Q: The site on profilin joins exposed strands, bearing methionine, isoleucine and lysines, to a stretch rich in proline and glycine. How can a minibinder cover the nonpolar parts while satisfying the charges and backbone groups among them?

The target: MSWQAYVDDHLMCDIDGNRLTAAAILGQDGSVWSQSATFPAFRLEEIAAILKDFDQPGTLAPTGLFLGGTKYMVIQGEAGAVIRGKKGSGGIIVKKTNQALIIGIYDEPLTPGQCNMIVERLGDYLIEQGL

The starting binder: GYISAKNYLYIEKPDYDVAFAYNVKDGSLYAAILDNKTGEIVHIKLKEKKVTEDEAYKIVDEMIDYKEKGELDKFKKEMEQ

The two are predicted to dock like this:
């Protein structure tokens, strides 16, 4: 399965008539392995800050999580594994695997839990593949 | 790290949401407040050093009380001193 098919078929999938707003799979150097057409242009510094929080949990607490210039309030994190952020009625979930970051962006009517299920399910699969 | 994912880590209210976490490197405690109408997020440093969970919840409760009274800016300035 191609990296684009993971984004198109497994992240941007239909969930009760709804879809994520955007999704991507990045290398941990910030390189784009694949992304939805809707994924915002981002800066490498934003990815570096996210990775720093995975290494040292809570380092985003003073400033928030930025992606594509959009600021999210970090609401939850699992050390080295997941960071979840919220903005308005929507949010972002970042799942870290051995070699990648899986990013899902959502808004109403999707819930944080639905986005988390989609992103983490793929993340766990890739971890099992050594990725 | 982040304080527990129970109700105290993330509090949803009709007009705003609150989250808080420790910076693991220095132990400082922060809150973030999201205005649900504007999408604006304010970050406030609550403490310089790690405190007990009970102390953290007291500070957050006080912050929420200021926010409910329309005095969040005052609270933020007081915490910065």
């Amino acid at each position: 399965m191609s990296w684009q098919a993971y984004v198109d078929d497994h992240l941007m999938c239909d969930i009760d008539g709804n879809r994520l707003t955007a999704a991507a799979i990045l290398g941990q150097d910030g390189s784009v392995w694949s992304q939805s057409a809707t994924f915002p242009a981002f800066r490498l510094e934003e990815i570096a800050a996210i990775l720093k929080d995975f290494d040292q949990p809570g380092t985003l607490a003073p400033t928030g999580l930025f992606l594509g210039g959009t600021k999210y309030m970090v609401i939850q994190g699992e050390a080295g594994a997941v960071i979840r952020g919220k903005k308005g009625s929507g949010g972002i979930i970042v799942k870290k695997t051995n070699q990648a970051l899986i990013i899902g962006i959502y808004d109403e009517p999707l819930t944080p839990g639905q986005c988390n299920m989609i992103v983490e399910r793929l993340g766990d699969y890739l971890i099992e593949q050594g990725l | 790290g982040y304080i527990s994912a129970k109700n105290y880590l993330y509090i949803e209210k009709p007009d705003y949401d609150v989250a808080f976490a420790y910076n693991v490197k220095d132990g400082s405690l922060y809150a973030a407040i999201l205005d649900n109408k504007t999408g604006e997020i304010v970050h406030i440093k609550l403490k310089e050093k790690k405190v007990t969970e009970d102390e953290a919840y007291k500070i957050v409760d006080e912050m929420i009380d200021y926010k409910e009274k329309g005095e969040l800016d005052k609270f933020k300035k007081e915490m910065e001193q």

A: Each variant tests that against the parent sequence, the best design so far. All structures here are computed, and every verdict on binding rests on a prediction, with nothing measured.

Q: Mutations always refer to the binder. What does Y10S/I41V do, in its first and fourth strands?

A: It comes out far behind in the prediction. In the parent, Y10 lies against target M73, I75 and K86 and hydrogen-bonds to that lysine. Binder I41 covers target K71, Y72 and M73, with a backbone hydrogen bond to K71. The variant has no reliable placement, perhaps because smaller side chains cover too little.

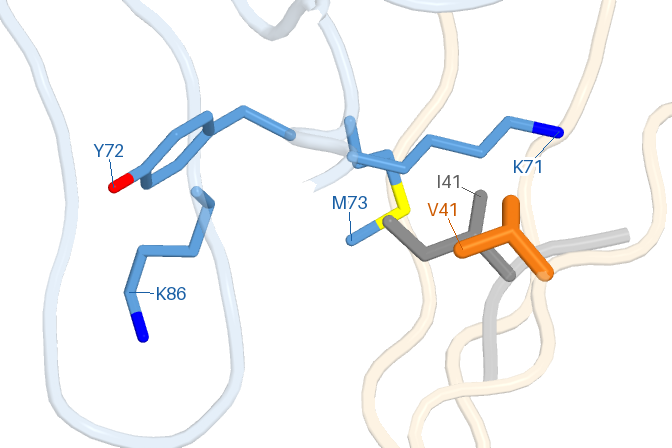
I41V near target K71, Y72, M73 and K86, with the old side chain gray, the new one orange and target residues blue. Only one of the repeated predictions is pictured each time, with dashes for its possible hydrogen bonds; the description keeps to bonds found in a majority of the models.

Q: What about Y22L/V24E/I33L?

A: This is predicted to improve binding and becomes the parent sequence. Binder loop residue 24 keeps its backbone hydrogen bond with target P57 but leaves Q56, while positions 22 and 33 still only graze profilin. Binder Y8 gains contact with target Q76 and G77, which may help, though no single mutation can take the credit.

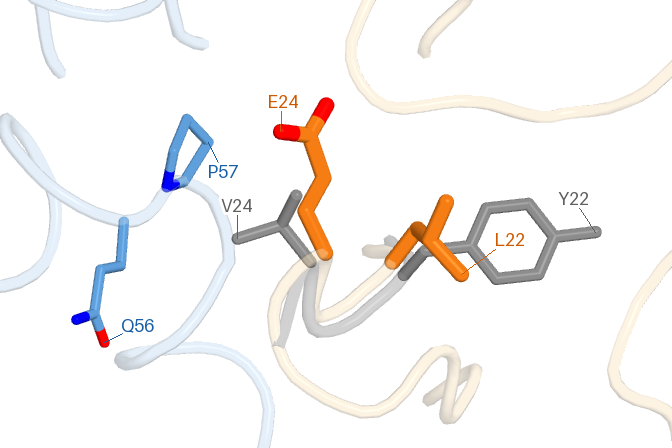
V24E and Y22L beside target Q56 and P57.

Q: How does D17E/I41Q fare?

A: It is expected to hurt badly. Binder E17 retains the salt bridge to target K86. Binder Q41 hydrogen-bonds to the backbone of target K71 and M73 but loses Y72, so polar bonds may be a poor substitute for isoleucine's fit.

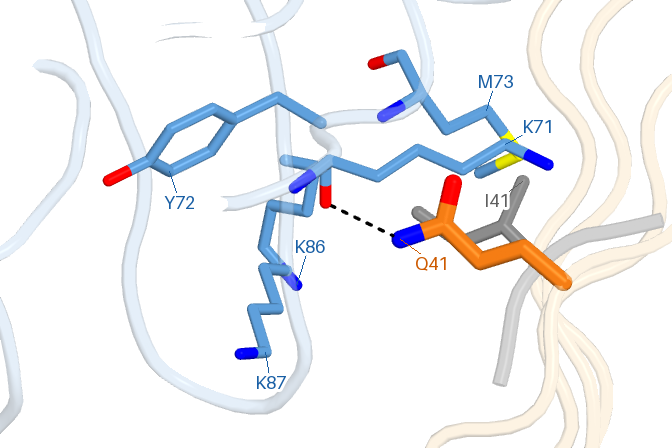
I41Q with target K71, Y72, M73, K86 and K87.

Q: And the tyrosines of N23Y/I41Y?

A: The prediction puts them far behind. Binder N23 normally rests on target G58, and I41 on the target strand. Rings might crowd either spot, but the modelled complex is too uncertain to tell.

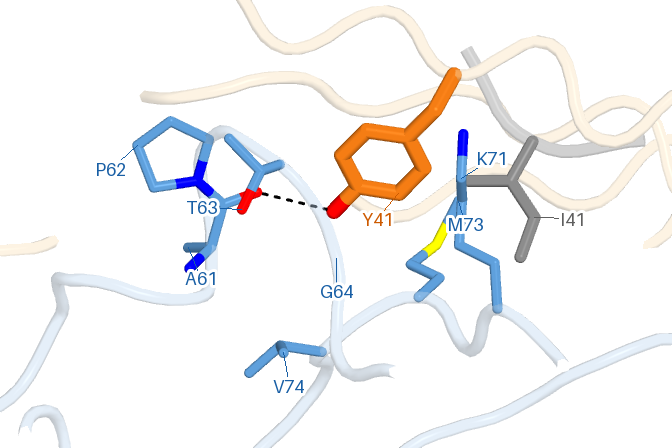
I41Y near target K71, M73 and V74.

Q: What happens with E24L/H43F?

A: Predicted binding is severely impaired, and no dependable arrangement emerges. The parent's H43, in the fourth strand, touches target P62 and T63 and hydrogen-bonds to the G64 backbone. Phenylalanine's ring cannot make that bond, a plausible cost, although E24L may contribute.

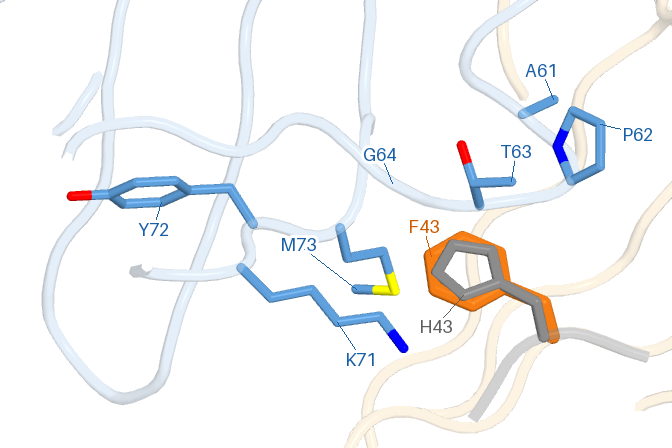
H43F beside target P62, T63 and G64.

Q: How about L33F/N36D, in the third strand and the following loop?

A: That pair falls far behind in the prediction. Binder residue 33 still just brushes target M73, and residue 36 loses its faint touch on target G88. Yet the whole binder shifts: Y10 loses target M73 and its hydrogen bond to K86, and binder D17 loses its salt bridge. Peripheral mutations can apparently disturb central contacts.

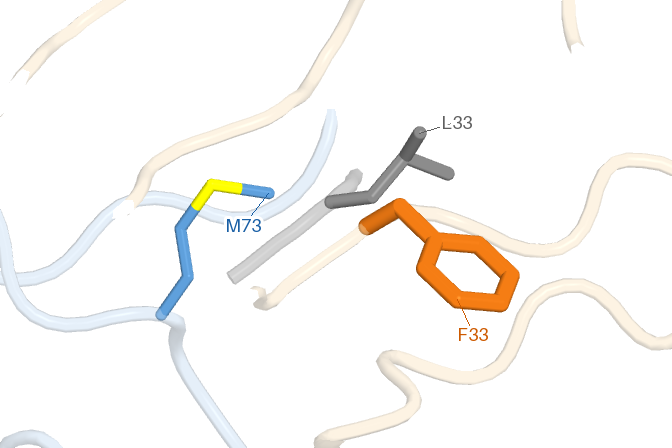
L33F next to target M73.

Q: What does Y30F/I41E do?

A: It is predicted to impair binding greatly, leaving the binder's position unresolved. The parent's Y30 lies on target A61 and P62. Phenylalanine keeps that ring, so a charge at binder position 41, beside nonpolar target M73, is the likelier culprit, though unproven.

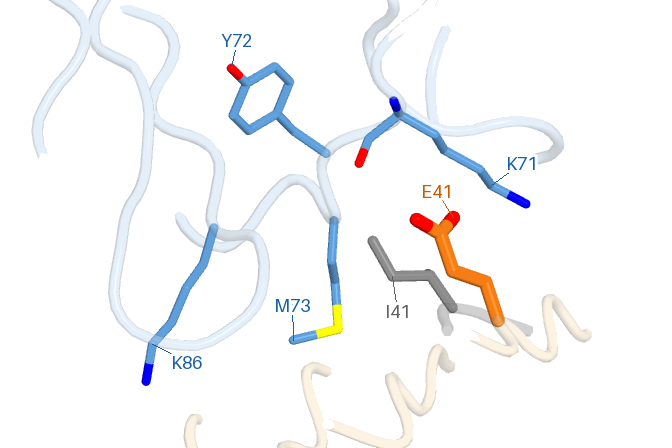
I41E, overlaid on the parent's pose, with target K71, Y72, M73 and K86.

Q: And P14G/G39D?

A: It comes out ahead in the prediction, and both mutations carry forward. Binder loop position 14 has no steady contact before or after, while D39 skims target G88 as well as K87. Elsewhere, binder A5, N23 and K25 gain target P57, T59 and Q56 respectively, and binder A19 and L34 lose target I75 and K87. Any benefit seems indirect.

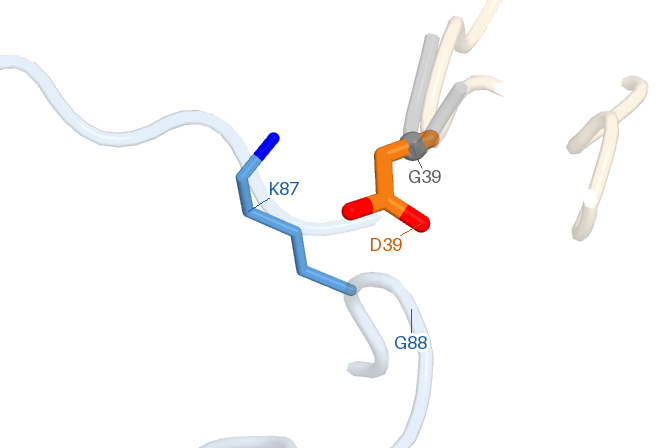
G39D beside target K87 and G88.

Q: What of I41H/H43S, both in the fourth strand?

A: Expected binding suffers heavily. Binder H41 still meets target K71, Y72 and M73 but lacks the backbone hydrogen bond. Binder S43 bonds to the target A61 backbone, giving up histidine's bonds to G64 and K71. Losing these links may loosen the strand.

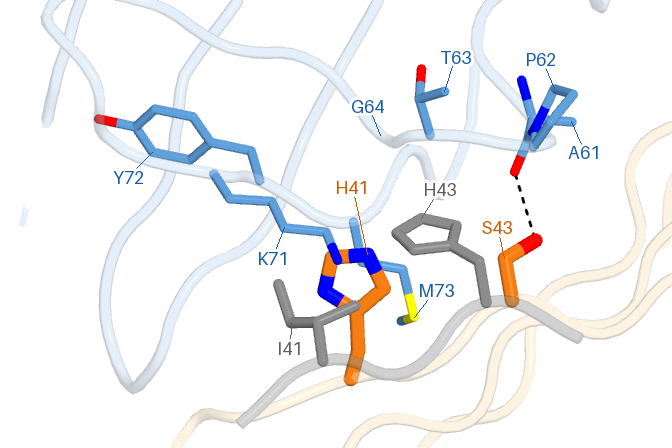
I41H and H43S with target A61 through G64 and K71 through M73.

Q: How does Y10W/L34A compare?

A: It is expected to help, and this is the new parent sequence. Binder W10 rests on target I75 and K86, without tyrosine's hydrogen bond or M73 contact. Binder A34 keeps target M73 but releases K86. Binder D17 now lies against both, and binder Y8 reaches target V74. A larger ring and a smaller side chain nearby may fit well together, but their effects cannot be separated.

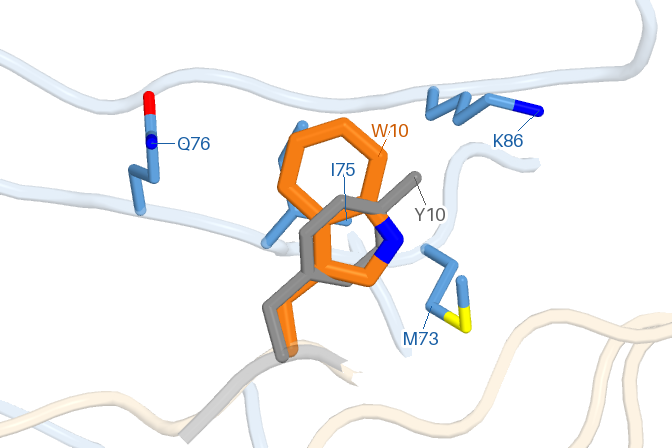
Y10W among target M73, I75, Q76 and K86.

Q: What about E24T/A32M?

A: The prediction is essentially unchanged, so the parent stays. Binder T24 adds a hydrogen bond to the target P57 backbone, and binder M32 touches target M73 as alanine does. Binder H43 gains contacts while Y8 and D17 lose some, possibly cancelling out.

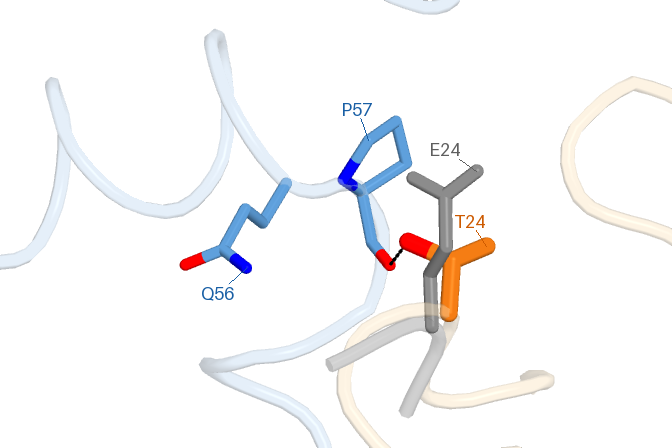
E24T beside target Q56 and P57.

Q: And Y30Q/I41M?

A: It trails far behind in the prediction, without a credible docked position. Glutamine removes the ring over target A61 and P62, and flexible methionine replaces the branched side chain against target K71 through M73. Either could matter.

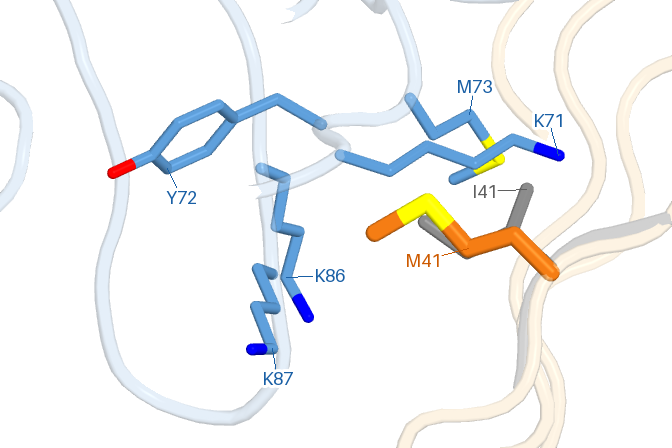
I41M, overlaid on the parent's pose, near target K71, Y72 and M73.

Q: What do the leucines of N23L/I41L/H43L do?

A: They are expected to hurt greatly, and the binder finds no clear placement. Leucine cannot reproduce binder H43's side-chain hydrogen bonds, and it changes the shapes presented to target G58, T59 and M73. Nonpolar surface alone seems insufficient.

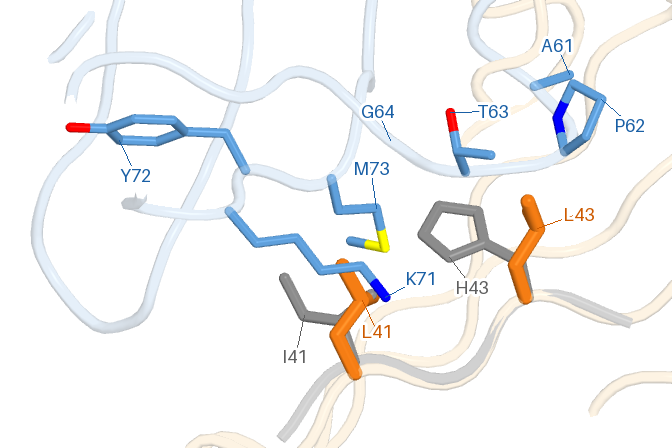
I41L and H43L, overlaid on the parent's pose, near target G64, K71 and M73.

Q: How does L22A/H43Y fare?

A: Predicted binding drops sharply. Binder position 22 remains marginal. Binder Y43 spreads over target A61 through G64 and K71 but makes neither of histidine's hydrogen bonds, suggesting that coverage does not replace them.

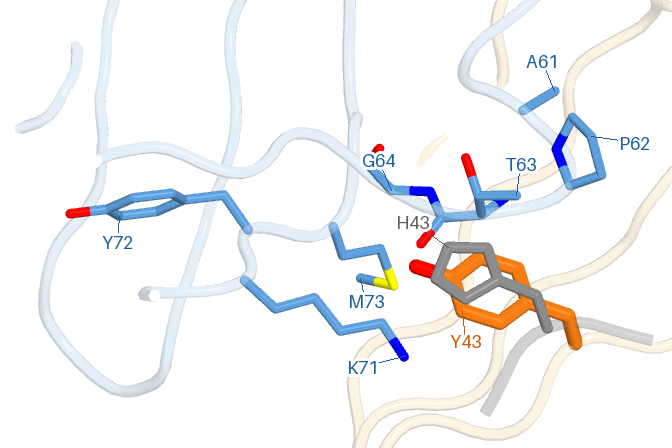
H43Y against target A61 through G64 and K71.

Q: What about W10N/D17S/Y30E?

A: It comes out far behind, with no trustworthy predicted complex. The mutations remove the ring on target I75, the salt bridge to K86 and the ring on A61 and P62 all at once, so blame cannot be divided.

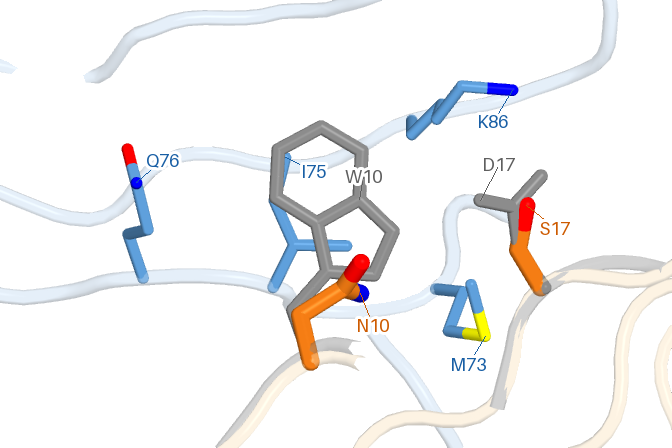
W10N and D17S, overlaid on the parent's pose, with target M73, I75, Q76 and K86.

Q: And D17T/A19Q/A32L?

A: This is predicted to impair binding severely, and its placement is uncertain. Threonine lacks the charge that pairs with target K86, and glutamine may crowd the spot where binder A19 meets target M73 and I75. Bulk at binder position 32 is a weaker explanation, since methionine is tolerated there alongside E24T.

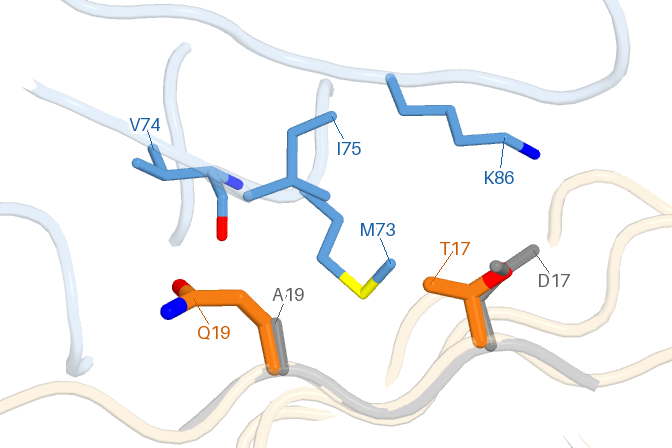
A19Q and D17T, overlaid on the parent's pose, with target M73, V74, I75 and K86.

Q: What does N23Y/H43Y do?

A: It lands far behind in the prediction. Binder Y23 keeps contact with target G58 and T59, but Y43 again lacks histidine's hydrogen bonds, and binder I41 loses its hold on target K71. The larger ring may displace the fourth strand.

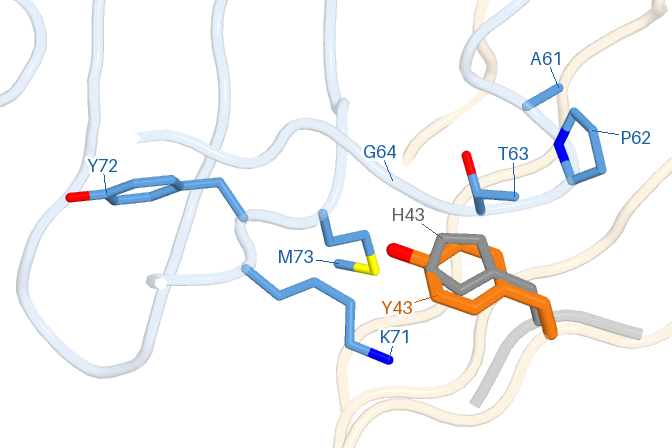
H43Y near target P62, T63, G64 and K71.

Q: Which design is best overall?

A: The one combining Y22L/V24E/I33L, P14G/G39D and Y10W/L34A, which is predicted far ahead of the start, with a confidently modelled interface.

Its sequence: GYISAKNYLWIEKGDYDVAFALNEKDGSLYAALADNKTDEIVHIKLKEKKVTEDEAYKIVDEMIDYKEKGELDKFKKEMEQ

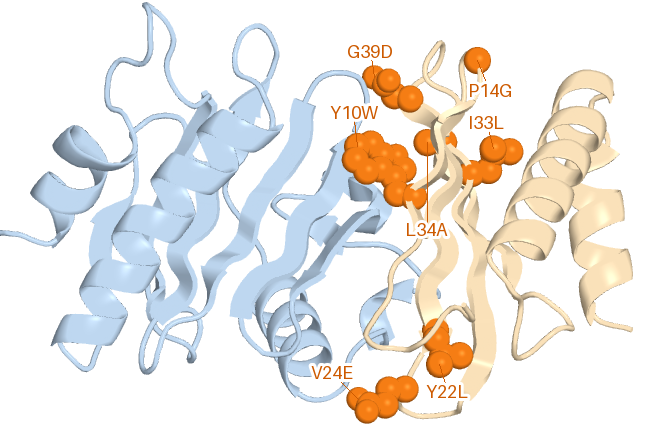
The whole final complex, with profilin pale blue, the binder pale orange and side chains that differ from the start as orange spheres.

Q: What does this target want from a binder?

A: The predictions favor a sheet that covers target M73 and I75, with precise polar contacts around them. On the binder, that means isoleucine at 41, its backbone bonded to target K71; histidine at 43, bonding to target G64 and K71; and aspartate at 17, paired with target K86. Aromatic binder residues Y8, W10 and Y30 extend the coverage, alanines at 19, 32 and 34 sit against target M73, and binder N23 and the backbone of residue 24 hold target P57 through T59.

The predictions disfavor variants that replace binder I41, H43 or D17, even conservatively, or that swap the rings at 10 and 30 for smaller polar groups. Since the mutations always come in combination, these preferences are inferences from recurring patterns.